Interviewer: We start with an 81-residue minibinder against an ester cyclase from Sphaerisporangium, possibly one domain of it.

Target: MSETREVMVRLTEAYNGHDVEEITRCYAPRAVTVAPGGIAEGLDEIYSYYAEWIGAFPDSVVTPSLLVTAGESTILEFMVTGTHTGSLILAEGEVAEATGRPIAIRCCSVCTVENGAVSSHRLYYDQLELAAQLGYPMPSRDRAF

Starting binder: MSEELERYAAVLLEPALSGVKDEEKREKLKERILELVRSMDLPEDSASEEVEEIFPDDPEEMERGAAIGRYVLRRARKYLQ

Co-folded model of the target and the binder:
Amino acid sequence: MSETREVMVRLTEAYNGHDVEEITRCYAPRAVTVAPGGIAEGLDEIYSYYAEWIGAFPDSVVTPSLLVTAGESTILEFMVTGTHTGSLILAEGEVAEATGRPIAIRCCSVCTVENGAVSSHRLYYDQLELAAQLGYPMPSRDRAF
Amino acid sequence: MSEELERYAAVLLEPALSGVKDEEKREKLKERILELVRSMDLPEDSASEEVEEIFPDDPEEMERGAAIGRYVLRRARKYLQ
């Protein structure tokens, strides 16, 4: 339905405006976000999650490439581009202080939208790709590539 | 390791605190959560009493502070695993 699409569009616009308060207004009060870097439960934890990410990439832009909606479920594929100018916690807990390097990370979000708000958000992206773009060692030594 | 954990917690805490408007209370919250991390008092609800002392008459700010504490302590515990 168009309501679900409208919520996802509003979330994307809020992110691109870098207004963390407005981002959190897209979520239900007890929403859960699961991302490679951790879990955020409820609006204030979701605020903290986005604050870290936007603090690390204050010029970041989300560019959608695909939005699929089926009932209350939605999938958004997008690119995140930006410049690494604040501290970021990488996979395995390493702190990456600002590198000044650009990122371009392919992402996928699977969301459930209920009553005009996101109640569940599962975010997927390749943490190894992110680390490599920032010039950090690969998190896994056992990769076959 | 304890120093690395405290630095990890500080990195999480800095941007999360931006939602706390009162600068004095923001600094108190920061200090109390980092002290819990230093002492390895990491159950998610360990910050509850500290938050009550900092925001005694503001239930919205108390809720915000508690959520920040739970988030940081949960992430710190996961870091050690």
């Amino acid at each position: 339905m168009s309501e679900t699409r409208e919520v996802m569009v509003r979330l994307t616009e809020a992110y691109n405006g870098h207004d963390v308060e407005e981002i959190t207004r897209c979520y239900a009060p007890r929403a859960v976000t699961v991302a490679p870097g951790g879990i955020a439960e409820g609006l204030d934890e979701i605020y903290s999650y986005y604050a870290e990410w936007i603090g690390a990439f204050p010029d970041s832009v989300v560019t959608p490439s695909l939005l699929v909606t089926a009932g209350e479920s939605t999938i958004l594929e997008f690119m995140v581009t930006g410049t690494h100018t604040g501290s970021l916690i990488l996979a395995e807990g390493e702190v990456a202080e600002a590198t000044g390097r650009p990122i371009a990370i392919r992402c996928c979000s699977v969301c459930t939208v209920e009553n005009g708000a996101v109640s569940s958000h599962r975010l997927y992206y390749d943490q190894l790709e992110l680390a490599a773009q920032l010039g950090y060692p690969m998190p896994s030594r056992d990769r076959a590539f | 390791m304890s120093e690395e954990l405290e630095r990890y917690a500080a990195v999480l805490l800095e941007p999360a605190l931006s939602g706390v408007k009162d600068e004095e209370k923001r600094e108190k919250l920061k200090e109390r959560i980092l002290e819990l991390v230093r002492s390895m008092d990491l159950p998610e609800d360990s910050a509850s009493e500290e938050v009550e002392e900092i925001f005694p008459d503001d239930p919205e700010e108390m809720e915000r502070g508690a959520a920040i504490g739970r988030y940081v302590l949960r992430r710190a515990r996961k870091y050690l695993q």

How does it sit?

Designer: Binder helix 1 lays Y8, V11 and L12 against target I89. Helix 4 sets Y71 against target E45, S48 and Y49, while its arginines pair with target E21, D44, E45 and E52. All structures and binding changes here come from a computational model's assessment of predicted interfaces, not from measurement.

Interviewer: Substitutions are in the binder, each candidate built on the best design so far, the baseline. What about V11→E, P15→A, Y71→F and Y79→F?

Designer: They are predicted to be damaging, and no reliable pose emerges. All four positions touched the target. Putting a charge beside target I89 and V95, where V11 sat, may be costly, but no substitution is isolated.

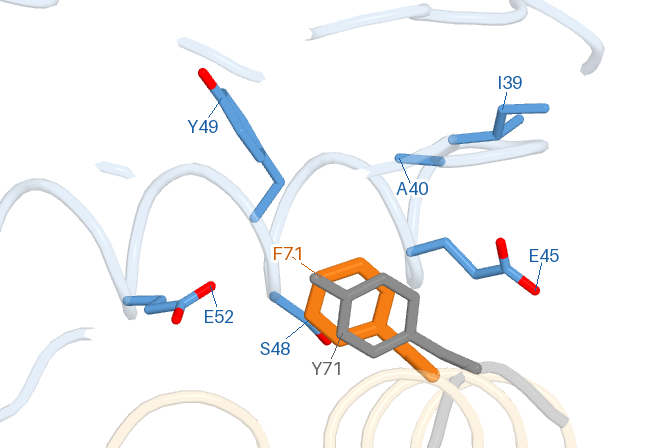
Y71→F near target E45, S48 and Y49, with the old side chain gray, the new orange and target residues blue. These views use one predicted model apiece and draw its polar contacts as dashes; the text counts only contacts that most of the models share.

Interviewer: And Y8→R, A10→E, D22→N and A67→G?

Designer: Strongly favored by the calculation, these become the baseline. R8 keeps tyrosine's contact with target I89 and G93 and adds a hydrogen bond to the G93 backbone. G67 only grazes target D44, perhaps making room, and binder R64 shifts its packing from D44 to target Y47. Positions 10 and 22 make no lasting contact.

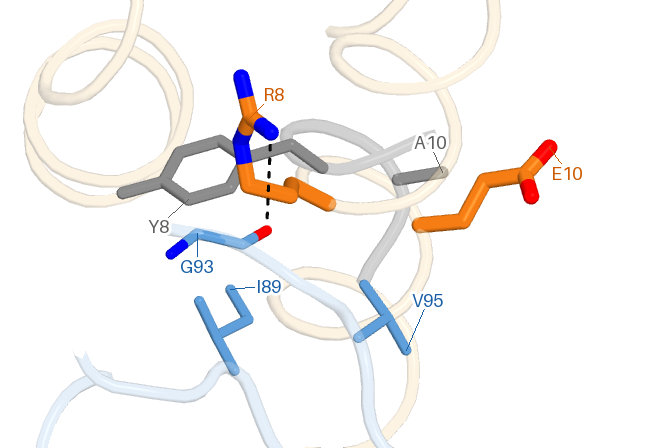
Y8→R and A10→E, with target I89, G93 and V95.

Interviewer: R64→N, I68→S, Y71→E and R74→Q?

Designer: The calculation strongly disfavors them and cannot place the binder confidently. The arginines formed salt bridges to target E21, D44 and E45, and Y71 now had a hydrogen bond to target E52. Removing positive charge while adding negative probably suits this acidic surface poorly.

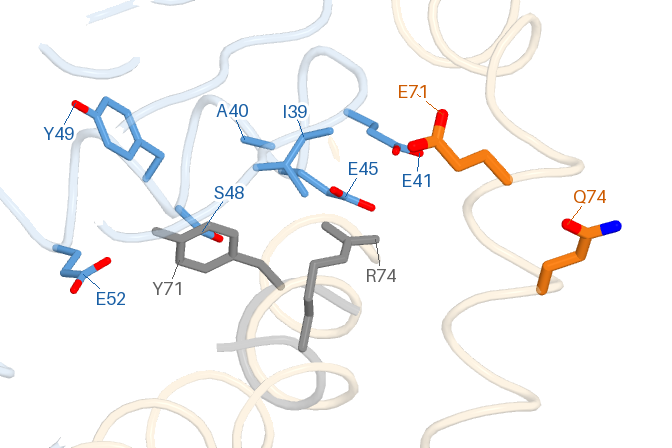
Y71→E and R74→Q overlaid on the baseline pose, near target I39, E45 and E52.

Interviewer: What happens with E63→Y and R75→M?

Designer: The pair is predicted to be very damaging, leaving the pose uncertain. Binder E63 lay awkwardly near target D44, like charge beside like. R75, however, bonded to the target's G37 backbone and paired with E52, roles methionine cannot fill.

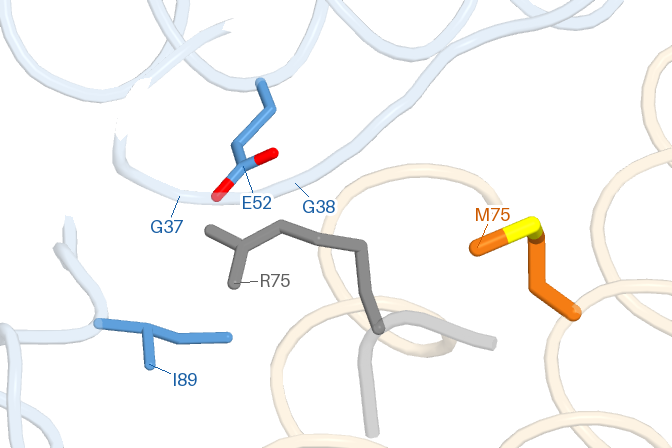
R75→M overlaid on the baseline pose, near target G37 and E52.

Interviewer: E4→A with S18→K?

Designer: That is predicted to be advantageous and is carried forward. Position 4 stays off the interface, K18 brushes target Y47, and binder A16 gains a backbone hydrogen bond to Y47. A more positive binder may also complement the acidic target.

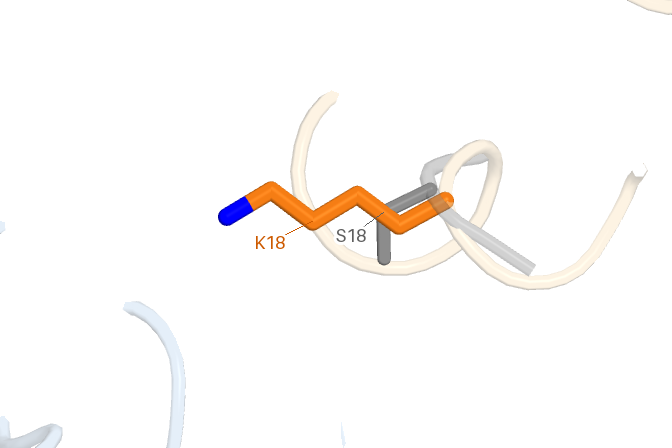
S18→K, with no target residue close enough to draw.

Interviewer: How about S39→R, P43→D and E53→R?

Designer: They are predicted to be tolerated, with no real gain, so the baseline stays. None holds a target contact before or after. Binder A16 loses its bond to target Y47, apparently at little cost.

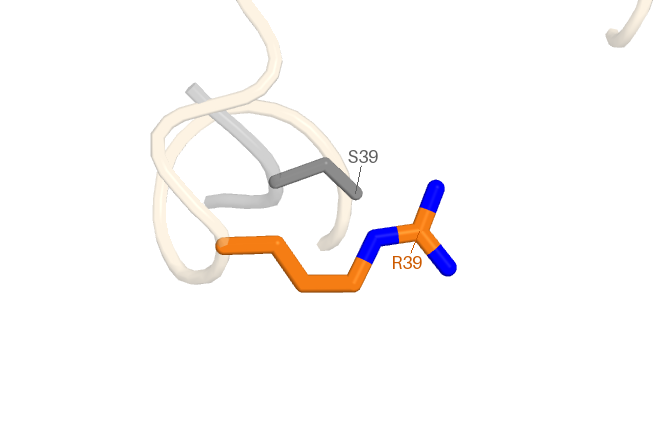
S39→R, with no target residue close enough to draw.

Interviewer: R7→N and R64→E?

Designer: Heavily disfavored by the calculation, this candidate has no dependable pose. R7 bonded to target S87 and paired with E97, probably beyond asparagine's reach. Glutamate at 64 would face target E21 and D44 with repulsion in place of attraction.

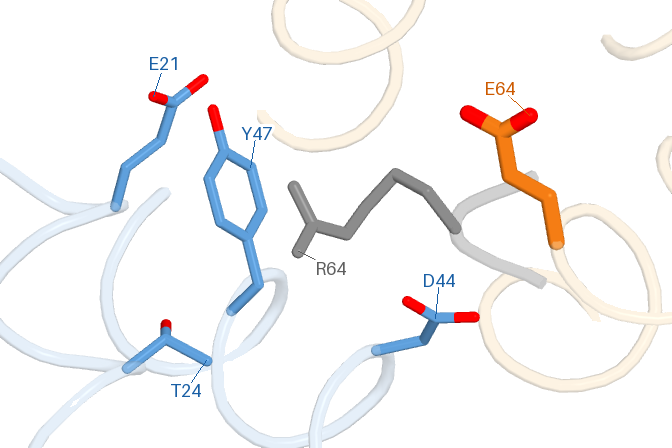
R64→E near target E21, D44 and Y47.

Interviewer: Suppose we revert A4→E, R8→Y, E10→A and G67→A.

Designer: That is predicted to be severely damaging. Y8 still meets target I89 but lacks the bond to G93. A67 presses on target D44 again, and binder R64 returns its packing from Y47 to D44. This supports R8 and G67 without separating them from the other reversions.

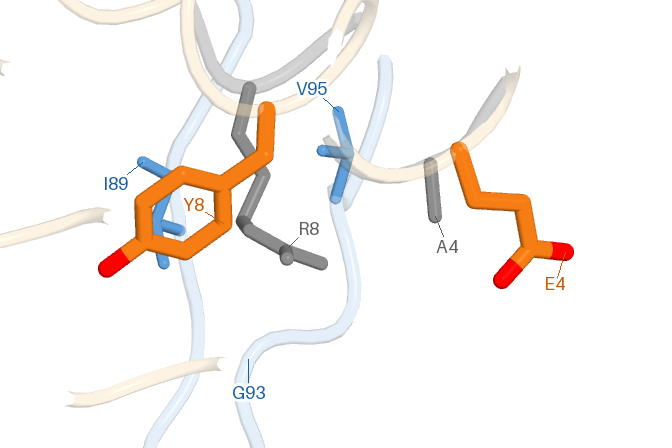
R8→Y and A4→E, with target I89, G93 and V95.

Interviewer: R8→H and R64→L?

Designer: The calculation disfavors them. H8 keeps contact with target I89 and G93, and L64 with Y47, but the G93 hydrogen bond and position 64's salt bridges vanish. Packing alone seems insufficient, even with binder R70 picking up target D44.

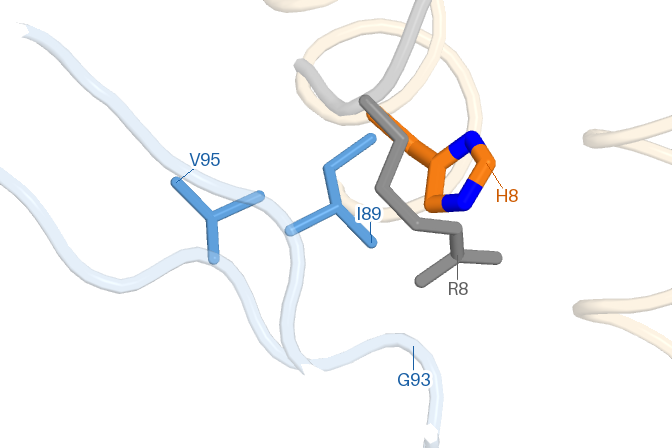
R8→H near target I89, G93 and V95.

Interviewer: P15→T, G67→I, Y71→F and Y79→H?

Designer: A strongly damaging effect is predicted, with no trustworthy placement. Isoleucine may crowd the target helix around D44, and phenylalanine lacks the hydroxyl for bonding to target E52. P15's contact with target A51 and Y79's with I89 could also suffer.

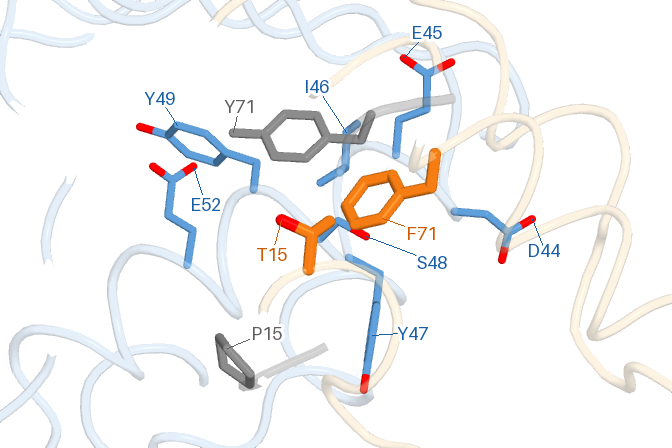
Y71→F and P15→T overlaid on the baseline pose, near target S48, Y49 and E52.

Interviewer: What of L12→N, K18→L, R64→Q and G67→I?

Designer: These are sharply disfavored by the calculation, and the pose is unresolved. Polar asparagine replaces a leucine that lay against target I89, glutamine cannot form R64's salt bridges, and position 67 gains bulk. Any of these could contribute.

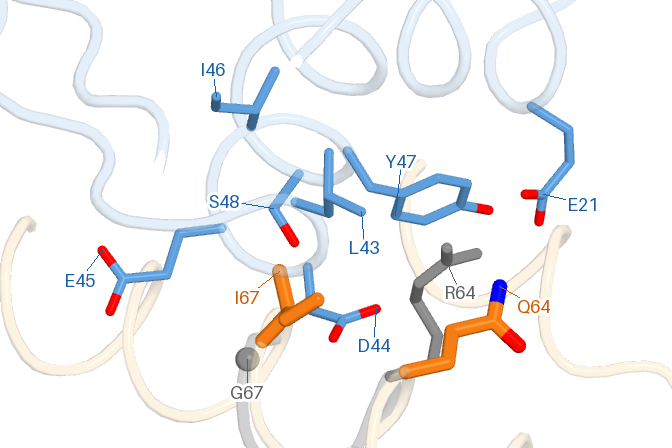
R64→Q and G67→I overlaid on the baseline pose, near target E21, D44 and Y47.

Interviewer: V11→W, L12→M, A16→F and Y71→L?

Designer: The set is predicted to be highly damaging, without a convincing pose. Large rings may not fit where V11 met target I89 and V95, or where A16 approached Y47. Leucine also gives up Y71's ring and hydroxyl.

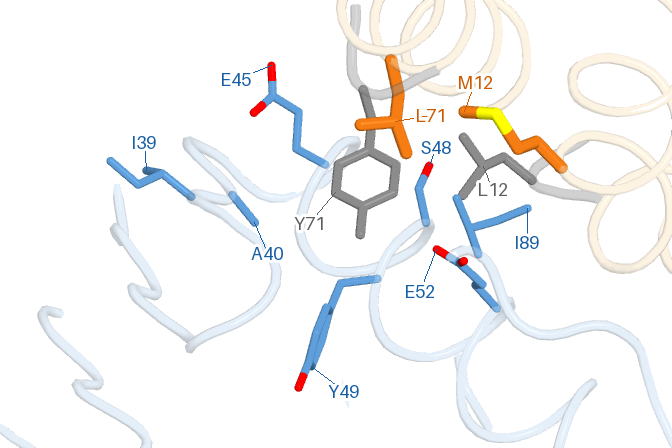
Y71→L and L12→M, with target S48, Y49, E52 and I89.

Interviewer: E63→Q with Y71→E?

Designer: The calculation disfavors this by a wide margin. Q63 removes the like-charge pairing with target D44, but E71 creates one with E45 and loses tyrosine's contacts with A40, Y49 and E52. Binder R70 also lets go of target E45, and R74 loses its bond to the I39 backbone. Position 71 is the likelier cause.

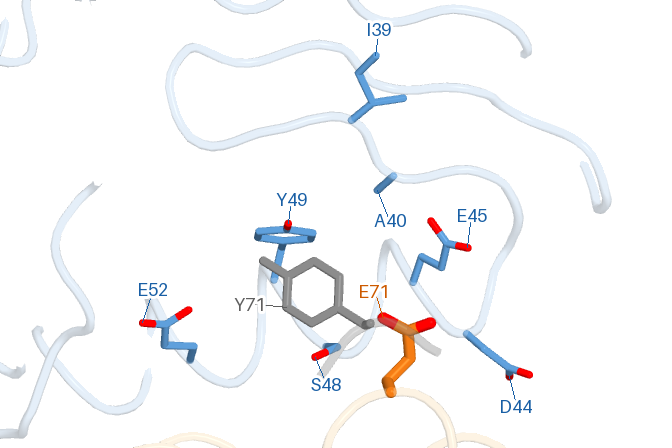
Y71→E near target E45, S48, Y49 and E52.

Interviewer: L5→S, L42→F and S46→G?

Designer: They are favored by the calculation and join the baseline. None makes steady contact with the target. Binder R74 gains packing against target I39, while A16 loses its bond to Y47 and Y71 its contact with E45. The contacts don't explain the gain.

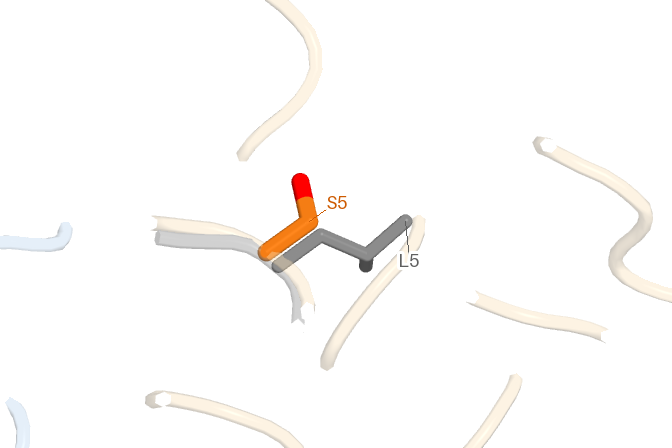
L5→S, with no target residue close enough to draw.

Interviewer: E23→P and R77→K?

Designer: Both together are predicted to be tolerated, leaving the baseline unchanged. Neither position engages the target, before or after.

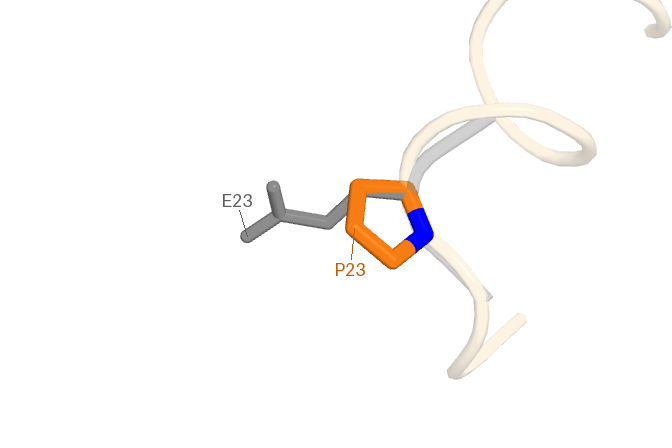
E23→P, with no target residue close enough to draw.

Interviewer: And A76→V with K78→Q?

Designer: The calculation is essentially indifferent, so they are not kept. Position 76 stays clear of the target. Q78 retains lysine's hydrogen bond to the target's G37 backbone but loses P36, while binder Y71 regains contact with target E45. The charge at 78 appears dispensable.

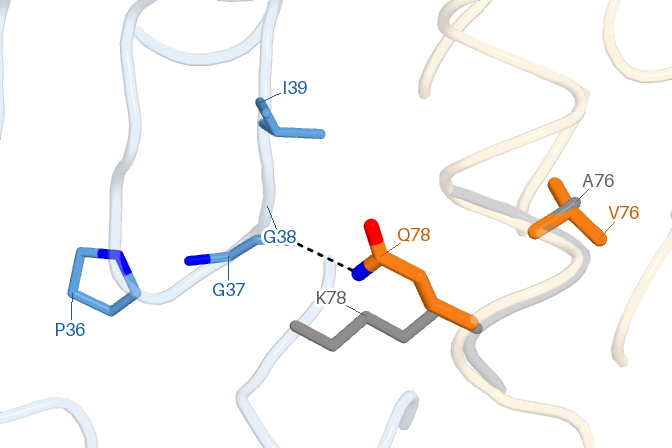
K78→Q and A76→V, with target P36 and G37.

Interviewer: Which design comes out best overall?

Designer: The one carrying E4→A, L5→S, Y8→R, A10→E, S18→K, D22→N, L42→F, S46→G and A67→G. It is strongly favored over the start, with a confidently predicted interface.

Final binder: MSEASERRAEVLLEPALKGVKNEEKREKLKERILELVRSMDFPEDGASEEVEEIFPDDPEEMERGAGIGRYVLRRARKYLQ

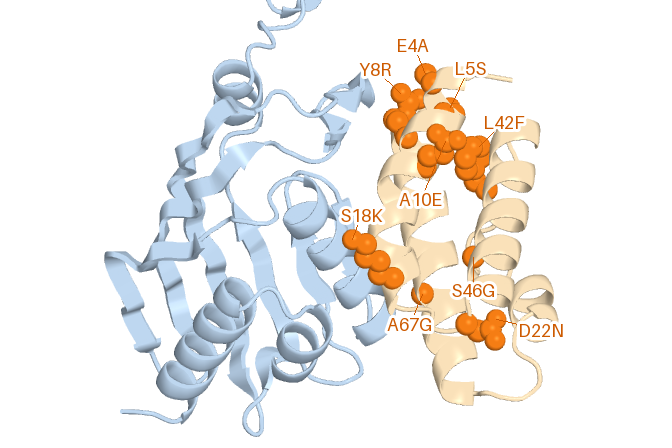
The final complex, with the target pale blue, the binder pale orange and side chains that differ from the start as orange spheres.

Interviewer: So what does this target want from a binder?

Designer: Every candidate combines substitutions, so preferences at single positions are inferences. The predictions favor arginines facing the target's acids: binder R7 to E97, R64 to E21 and D44, R70 and R74 to E45, and R75 to E52. R8, R74 and R75 also bond to the target backbone at G93, I39 and G37.

Around target I89, they favor modest hydrophobic side chains at binder 11 and 12, alongside Y79. Position 71 suits tyrosine, which covers target A40, S48 and Y49 and bonds to E52, with a tiny glycine nearby at 67. They argue against acids at 11, 64 or 71, bulk at 11, 16 or 67, and trading interface arginines for neutral residues.